Mutating a nanobody against a Chloroflexota cytotoxin

The starting design is a 123-residue nanobody (VHH) that rests its CDR2 and CDR3 loops on a cytotoxin from Chloroflexota, possibly one domain of a larger protein. Every structure and outcome here is a computer prediction, not a measurement.

Target sequence: MPIELTKRFIKQYARLPKAIQQKVDKALALLDTDFRHPGLRSHPIESAPGVIEAYVDRKYRMTFERHGDSLIMRNVDNHDDCLRQP

Starting design: QVQLQESGGGLVQAGGSLRLSCTTSGFTDDIKLASWFRQAPGEEREFVGAIFMSPRIKDYADSVKGRFTISRDNAKNTFYLQMNSLKTEDTAVYYCAAAKSYRYLDEESYDYWGQGTQVTVSS

Predicted structure:
Amino acid sequence: MPIELTKRFIKQYARLPKAIQQKVDKALALLDTDFRHPGLRSHPIESAPGVIEAYVDRKYRMTFERHGDSLIMRNVDNHDDCLRQP
Amino acid sequence: QVQLQESGGGLVQAGGSLRLSCTTSGFTDDIKLASWFRQAPGEEREFVGAIFMSPRIKDYADSVKGRFTISRDNAKNTFYLQMNSLKTEDTAVYYCAAAKSYRYLDEESYDYWGQGTQVTVSS
């Protein structure tokens, strides 16, 4: 599915350590080809209807929403902060 | 094969405007973004701005925000850097670049580079 990045996502991405950015790059590529891929561990966020959280690694998460045939990337951060502001 | 060629550089007075072009060929579906960088003499190459292949997503270095605008013309395989309110510190060689990665601030993540075009802003 086509991925669209928001200014918020881009800003948060830029602050990540380079090693985490590389993992986000891989996760974004996987979302682009198969957003239901089990490695993403995608799940809805109860407190934010319509927002989906995906796995980056043990510490980091990213959030997106589906808009038509596109995925709109919202946030990427450590797990607690990503859940607090999805 | 992917190729990028800059044009439109030159000499301009401070406060003036200039538009750079980057003509592209051979772009594949795995190219995620295109960007402008610049390098002044004796300095490291620095990020100026990026446009993502996803529509309507752009970002700029703080030093050029509000003055520079990136745009793209898909019919001409060209993207542009419109530079307004130019300052002498904007003097540099300007490069266009393209990446298969979303790490748009990291110069080393760019896979393809043009040869550069000189912009000189006189006081």

Numbering runs sequentially along each chain, without an antibody scheme. In CDR2, binder F52 and I57 lie against target L5, in a loop, and I10, in a helix. In CDR3, Y102 meets target L5 and L28, Y104 meets I10, and L105 meets A14. Binder R103 stretches along target Y13, Q21 and Q22 and forms a salt bridge with D25, which also hydrogen-bonds to binder S101. Binder K32 and D106 pair with target D32 and K18, respectively. Each mutant is made from, and compared with, the best design so far, called the parent.

With D29S, S54G and P55L, the mutant underperforms in silico. Binder D29 has no stable contact, while S54 and P55 only graze the target loop around E4. The mutant has no reliable pose, and these faint contacts do not explain why, though a change in CDR2 shape is possible.

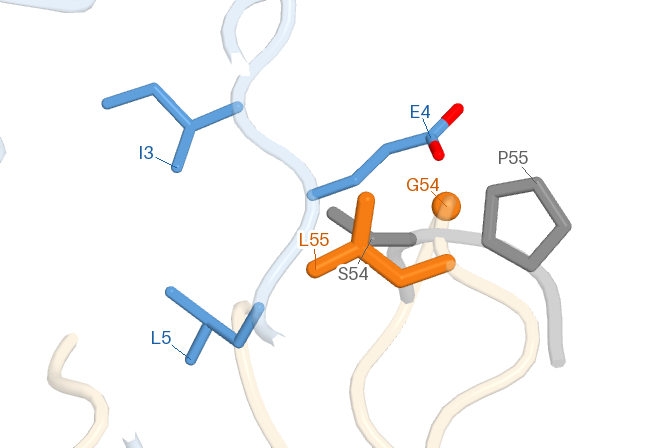
P55L and S54G overlaid on the parent's pose near target I3, E4 and L5, with old side chains gray, new ones orange and target residues blue. Dashes in these pictures mark polar contacts in a single prediction; the discussion ignores those that don't recur across predictions.

S54E, Y102N and Y104E make a poorer predicted binder. Both tyrosines cover hydrophobic target residues in the parent, and the mutant cannot be placed with confidence. A short amide and a carboxylate are probably poor partners for target L5, L28 and I10.

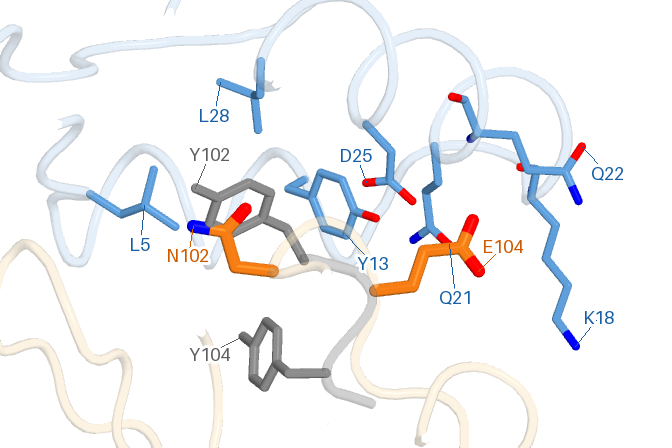
Y102N and Y104E overlaid on the parent's pose near target L5, Y13, K18 and L28.

When K58Y accompanies Y102N, the modelled interface deteriorates. Binder K58 only brushes target K7, and again no dependable pose emerges. Y102N is shared with the previous mutant, which casts suspicion on losing the ring over target L5 and L28 without isolating it.

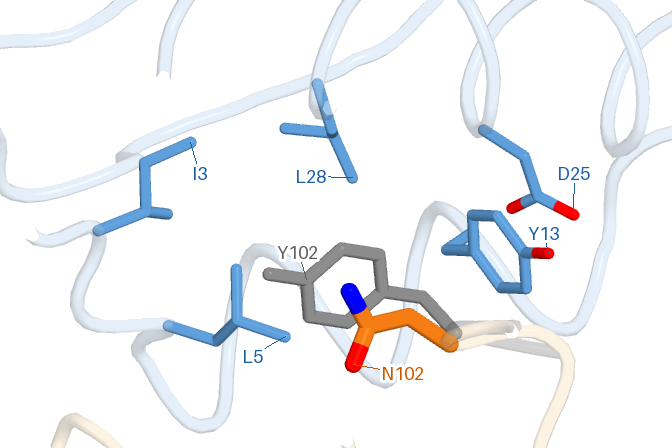
Y102N overlaid on the parent's pose near target L5, Y13 and L28.

The P55G and K58T mutant outperforms in silico and becomes the parent. Binder G55 gives up proline's light touch on target E4, T58 still brushes K7, and R103 gains packing against target K18. The local contacts explain little, but glycine may let CDR2 relax into a better fit.

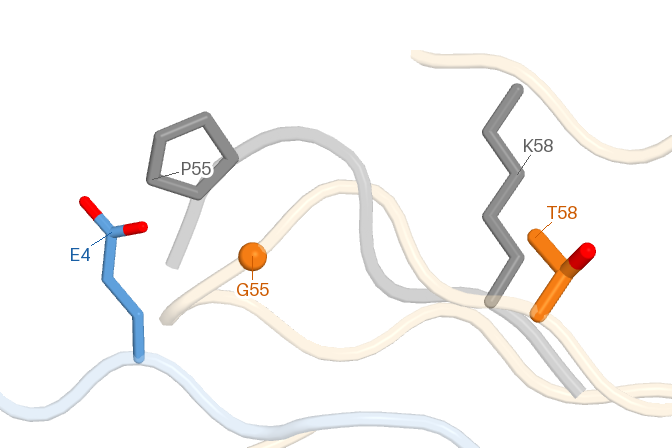
P55G and K58T, shown with target E4.

S54N, R56G and S101H yield a better predicted binder, and all three are carried forward. Binder N54 keeps the hydrogen bond that serine makes in the parent to the backbone of target I3, and position 56 has no lasting contact either way. H101 trades a hydrogen bond to target D25 for a glancing touch, while R103 shifts its packing from target K18 to Q22. No contact clearly accounts for the gain.

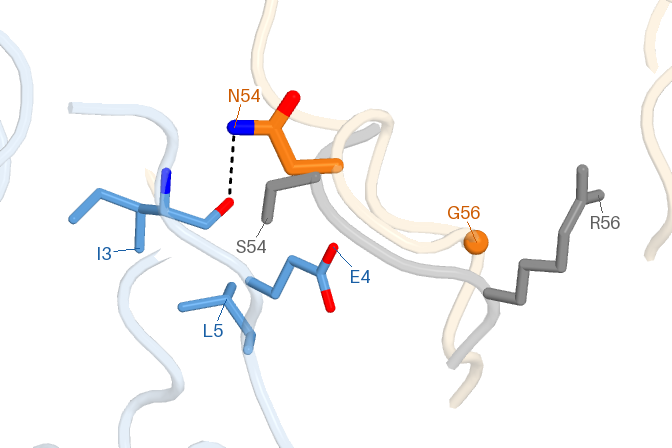
S54N and R56G beside target I3, E4 and L5.

L33V with I57P leaves the modelled interface about as good as before, so the parent stays. Binder position 33 makes no steady contact in either form. I57 lies against target T6, K7 and I10, whereas proline meets L5, T6 and I10, and binder R103 lets go of Q22. One nonpolar side chain seems to stand in for another.

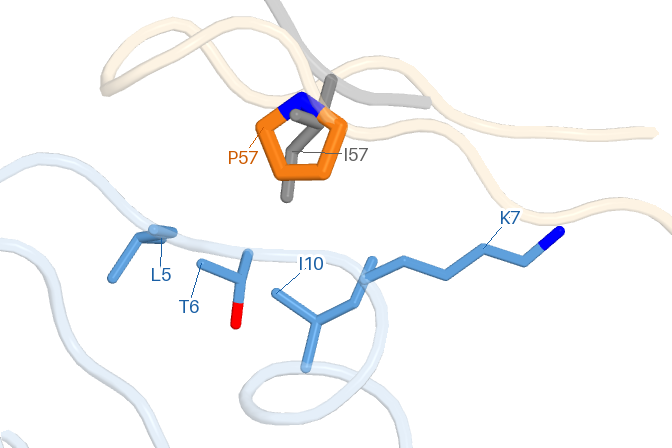
I57P against target L5, T6, K7 and I10.

Combining F52Q, Y102I and D106Y gives a far poorer predicted binder. In the parent, F52 covers target L5 and I10, Y102 covers L5, Y13 and L28, and D106 pairs with K18. The mutant finds no convincing pose, plausibly because it gives up two central rings and a charge pair at once.

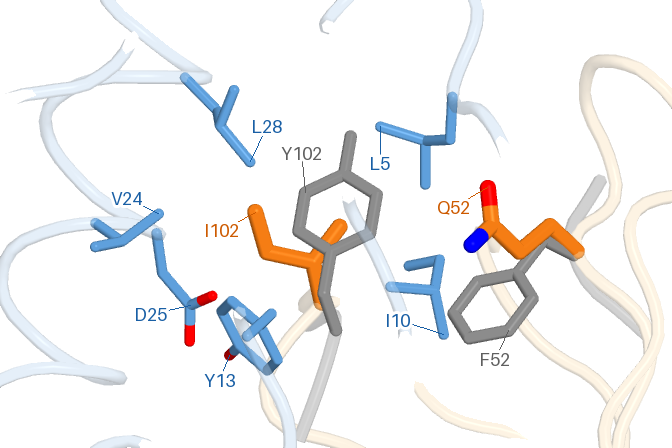
Y102I and F52Q overlaid on the parent's pose near target L5, I10, Y13 and L28.

Under N54G, I57A and H101G, the modelled interface deteriorates sharply. None of the smaller residues holds a contact, so the hydrogen bond to target I3 and the packing on T6, K7 and I10 disappear. The pose shifts, and binder R103 loses its backbone hydrogen bond to target Y13. CDR2 may have too little side chain left to anchor it.

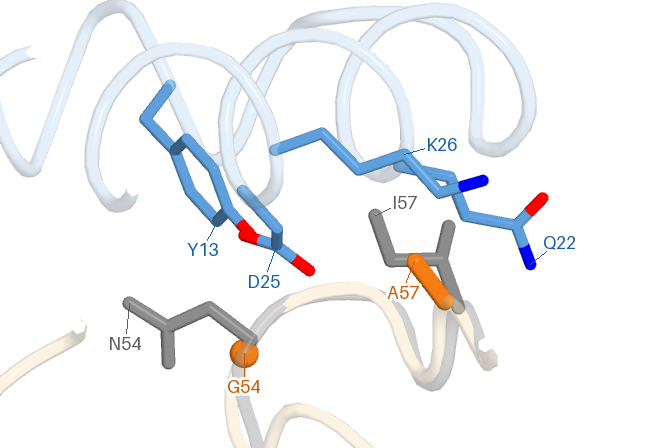
I57A and N54G, with the parent overlaid on the mutant's pose and target Y13, Q22, D25 and K26 drawn.

With A34V, I57P and H101G, the modelled interface improves, and this mutant becomes the parent. Binder P57 spans target L5, T6, K7 and I10, while V34 and G101 have no stable contact. Binder R103 loses its salt bridge to target D25 and its backbone hydrogen bond to Y13, instead bonding to Q21 and lying against the like-charged K18. I57P and H101G have each appeared in a mutant that did not improve, so the gain may come from V34 or from the combination.

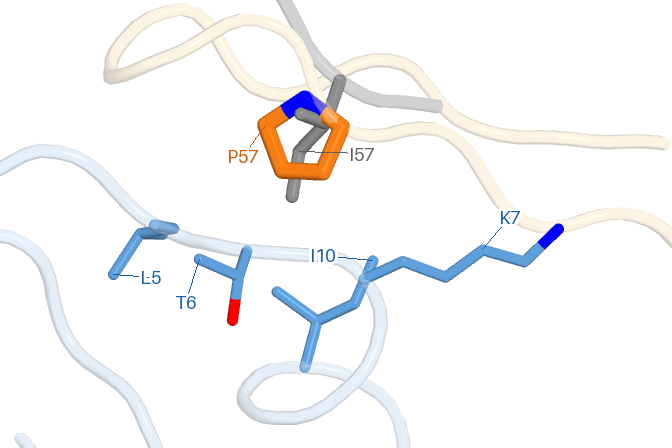
I57P among target L5, T6, K7 and I10.

The mutant carrying F52Y, T58E and L105R underperforms heavily in silico. It has no trustworthy pose to inspect. In the parent, F52 sits on target L5 and I10, T58 grazes K7 and I10, and L105 covers A14. Bringing a hydroxyl and two charges to this largely nonpolar surface probably carries a desolvation cost.

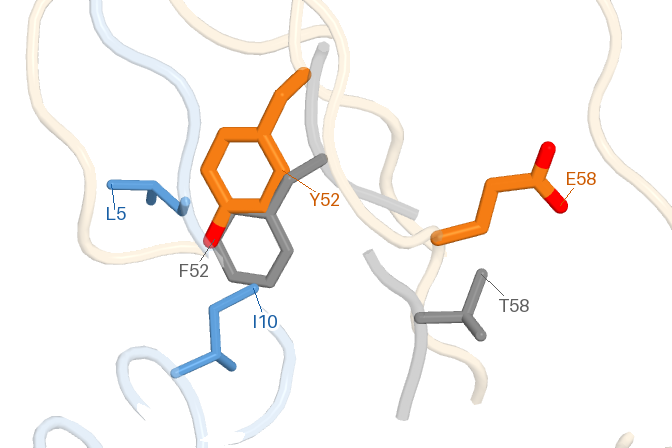
F52Y and T58E near target L5 and I10.

N54G, G55L and P57L produce a much poorer predicted binder. L57 reaches the same target residues as proline, and L55 adds packing and a backbone hydrogen bond to target E4. G54, however, loses asparagine's hydrogen bonds to the backbone of target I3 and L5. That loss, or the loss of proline's rigidity, may outweigh the new contacts, which include backbone hydrogen bonds from binder T58 and R103.

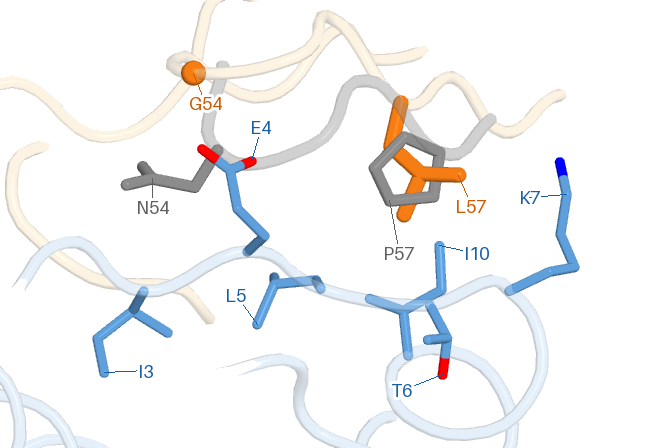
P57L and N54G along target I3 to K7 and I10.

After P57A, A99G and E107P, the modelled interface deteriorates greatly. Alanine only skims target L5 and I10, binder N54 loses its backbone pairing with L5, and binder D59 loses a salt bridge to target K11. A bridge gained between binder K32 and target D32 does not compensate. Positions 99 and 107 hold no target contact, but glycine and proline there could also distort CDR3.

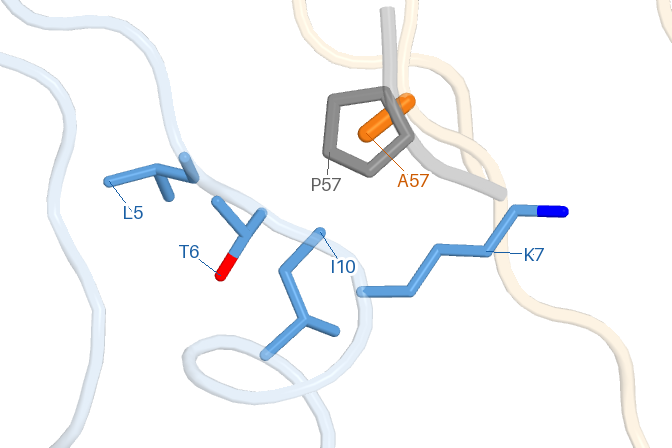
P57A facing target L5, T6, K7 and I10.

Y102K and Y104N together underperform by a wide margin in silico. The parent's rings cover target L5, Y13 and L28 from position 102, and I10 and A14 from 104. No reliable pose remains, consistent with charged or small polar side chains suiting this patch badly.

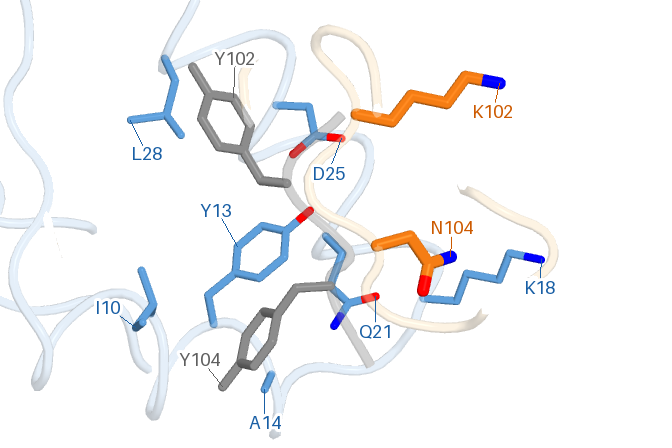
Y102K and Y104N overlaid on the parent's pose near target I10, Y13, A14 and L28.

The Y102I, Y104W and L105V mutant is a far poorer predicted binder. All three replacements are hydrophobic, yet it cannot be placed confidently. The surface formed by target L5, I10, Y13, A14 and L28 seems to demand shape as well: isoleucine lacks a flat ring, tryptophan is bulkier than tyrosine, and valine is shorter than leucine.

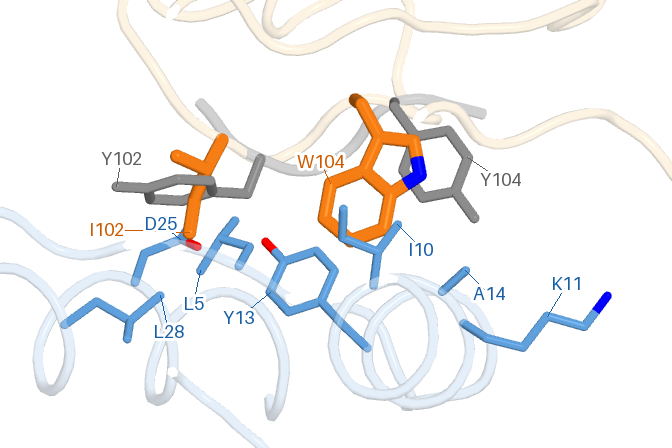
Y102I and Y104W near target L5, I10, Y13, A14 and L28.

With G55N, R103H and L105F, the modelled interface deteriorates severely. Binder H103 keeps target K18 and Q21 but leaves Y13, and F105 still covers target A14 while Y104 withdraws from it. N55 hydrogen-bonds to target E4 and D106 regains its bridge to K18, but N54 loses its backbone pairing with target L5. The larger residues at 55 and 105 may be displacing their neighbours.

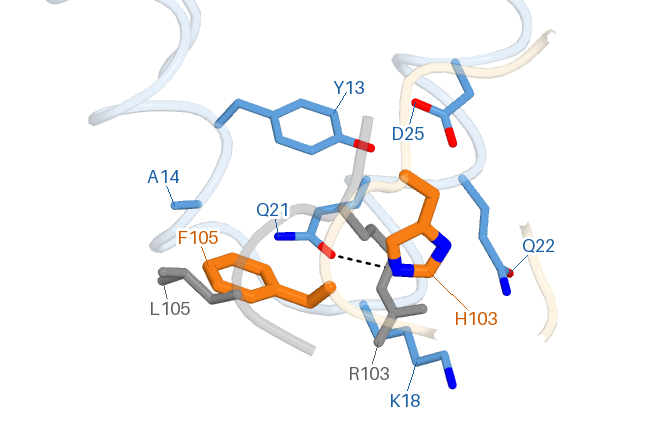
R103H and L105F beside target Y13, A14, K18 and Q21.

F52I, P57S and Y102W give a mutant that strongly underperforms in silico. Binder I52 keeps target L5 but loses I10, and S57 exchanges broad packing for a hydrogen bond to the L5 backbone. W102 gains target I3 at the expense of Y13. Binder N54 and R103 also lose hydrogen bonds, to target L5 and Q21 respectively. Poorer coverage of the hydrophobic patch is a likely cause.

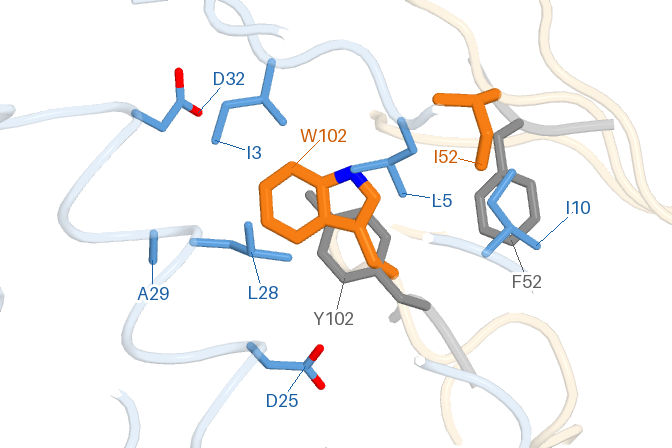
Y102W and F52I near target I3, L5, I10 and L28.

The best design overall is the parent that adds A34V, I57P and H101G, a far better predicted binder than the starting design. Its net mutations are A34V, S54N, P55G, R56G, I57P, K58T and S101G.

Final design: QVQLQESGGGLVQAGGSLRLSCTTSGFTDDIKLVSWFRQAPGEEREFVGAIFMNGGPTDYADSVKGRFTISRDNAKNTFYLQMNSLKTEDTAVYYCAAAKGYRYLDEESYDYWGQGTQVTVSS

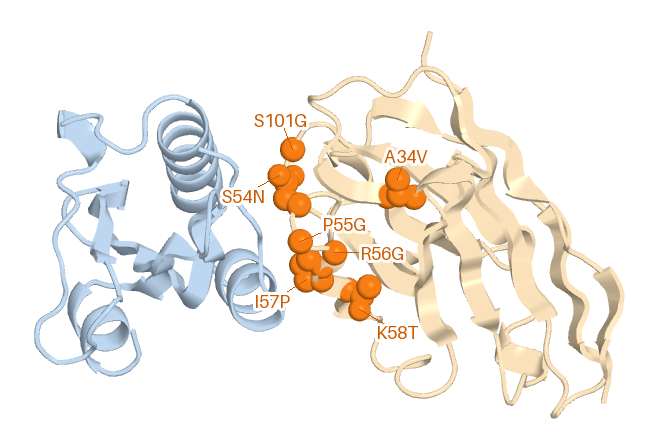
The final complex, with the target pale blue, the binder pale orange and side chains that differ from the start as orange spheres.

The predictions favor a closely fitted nonpolar cover for target L5, I10, Y13, A14 and L28. On the binder, that means aromatic F52, Y102 and Y104, leucine at 105, and proline or isoleucine at 57. They also favor a hydrogen-bonding residue at 54, here asparagine, against the backbone of target I3 and L5, with glycines following it. At the rim, binder R103 lies along target Y13, K18 and Q21, and D59 pairs with target K11, although framework K65 brings a like charge nearby. The starting salt bridges appear dispensable, since the best design keeps none of them.

Every mutant combines several mutations, so these preferences are inferences. The predictions disfavor combinations that put polar or charged groups on the hydrophobic patch, reshape the three aromatic side chains, place glycine at 54, or shrink 57 to alanine or serine, even when new polar contacts form at the edges.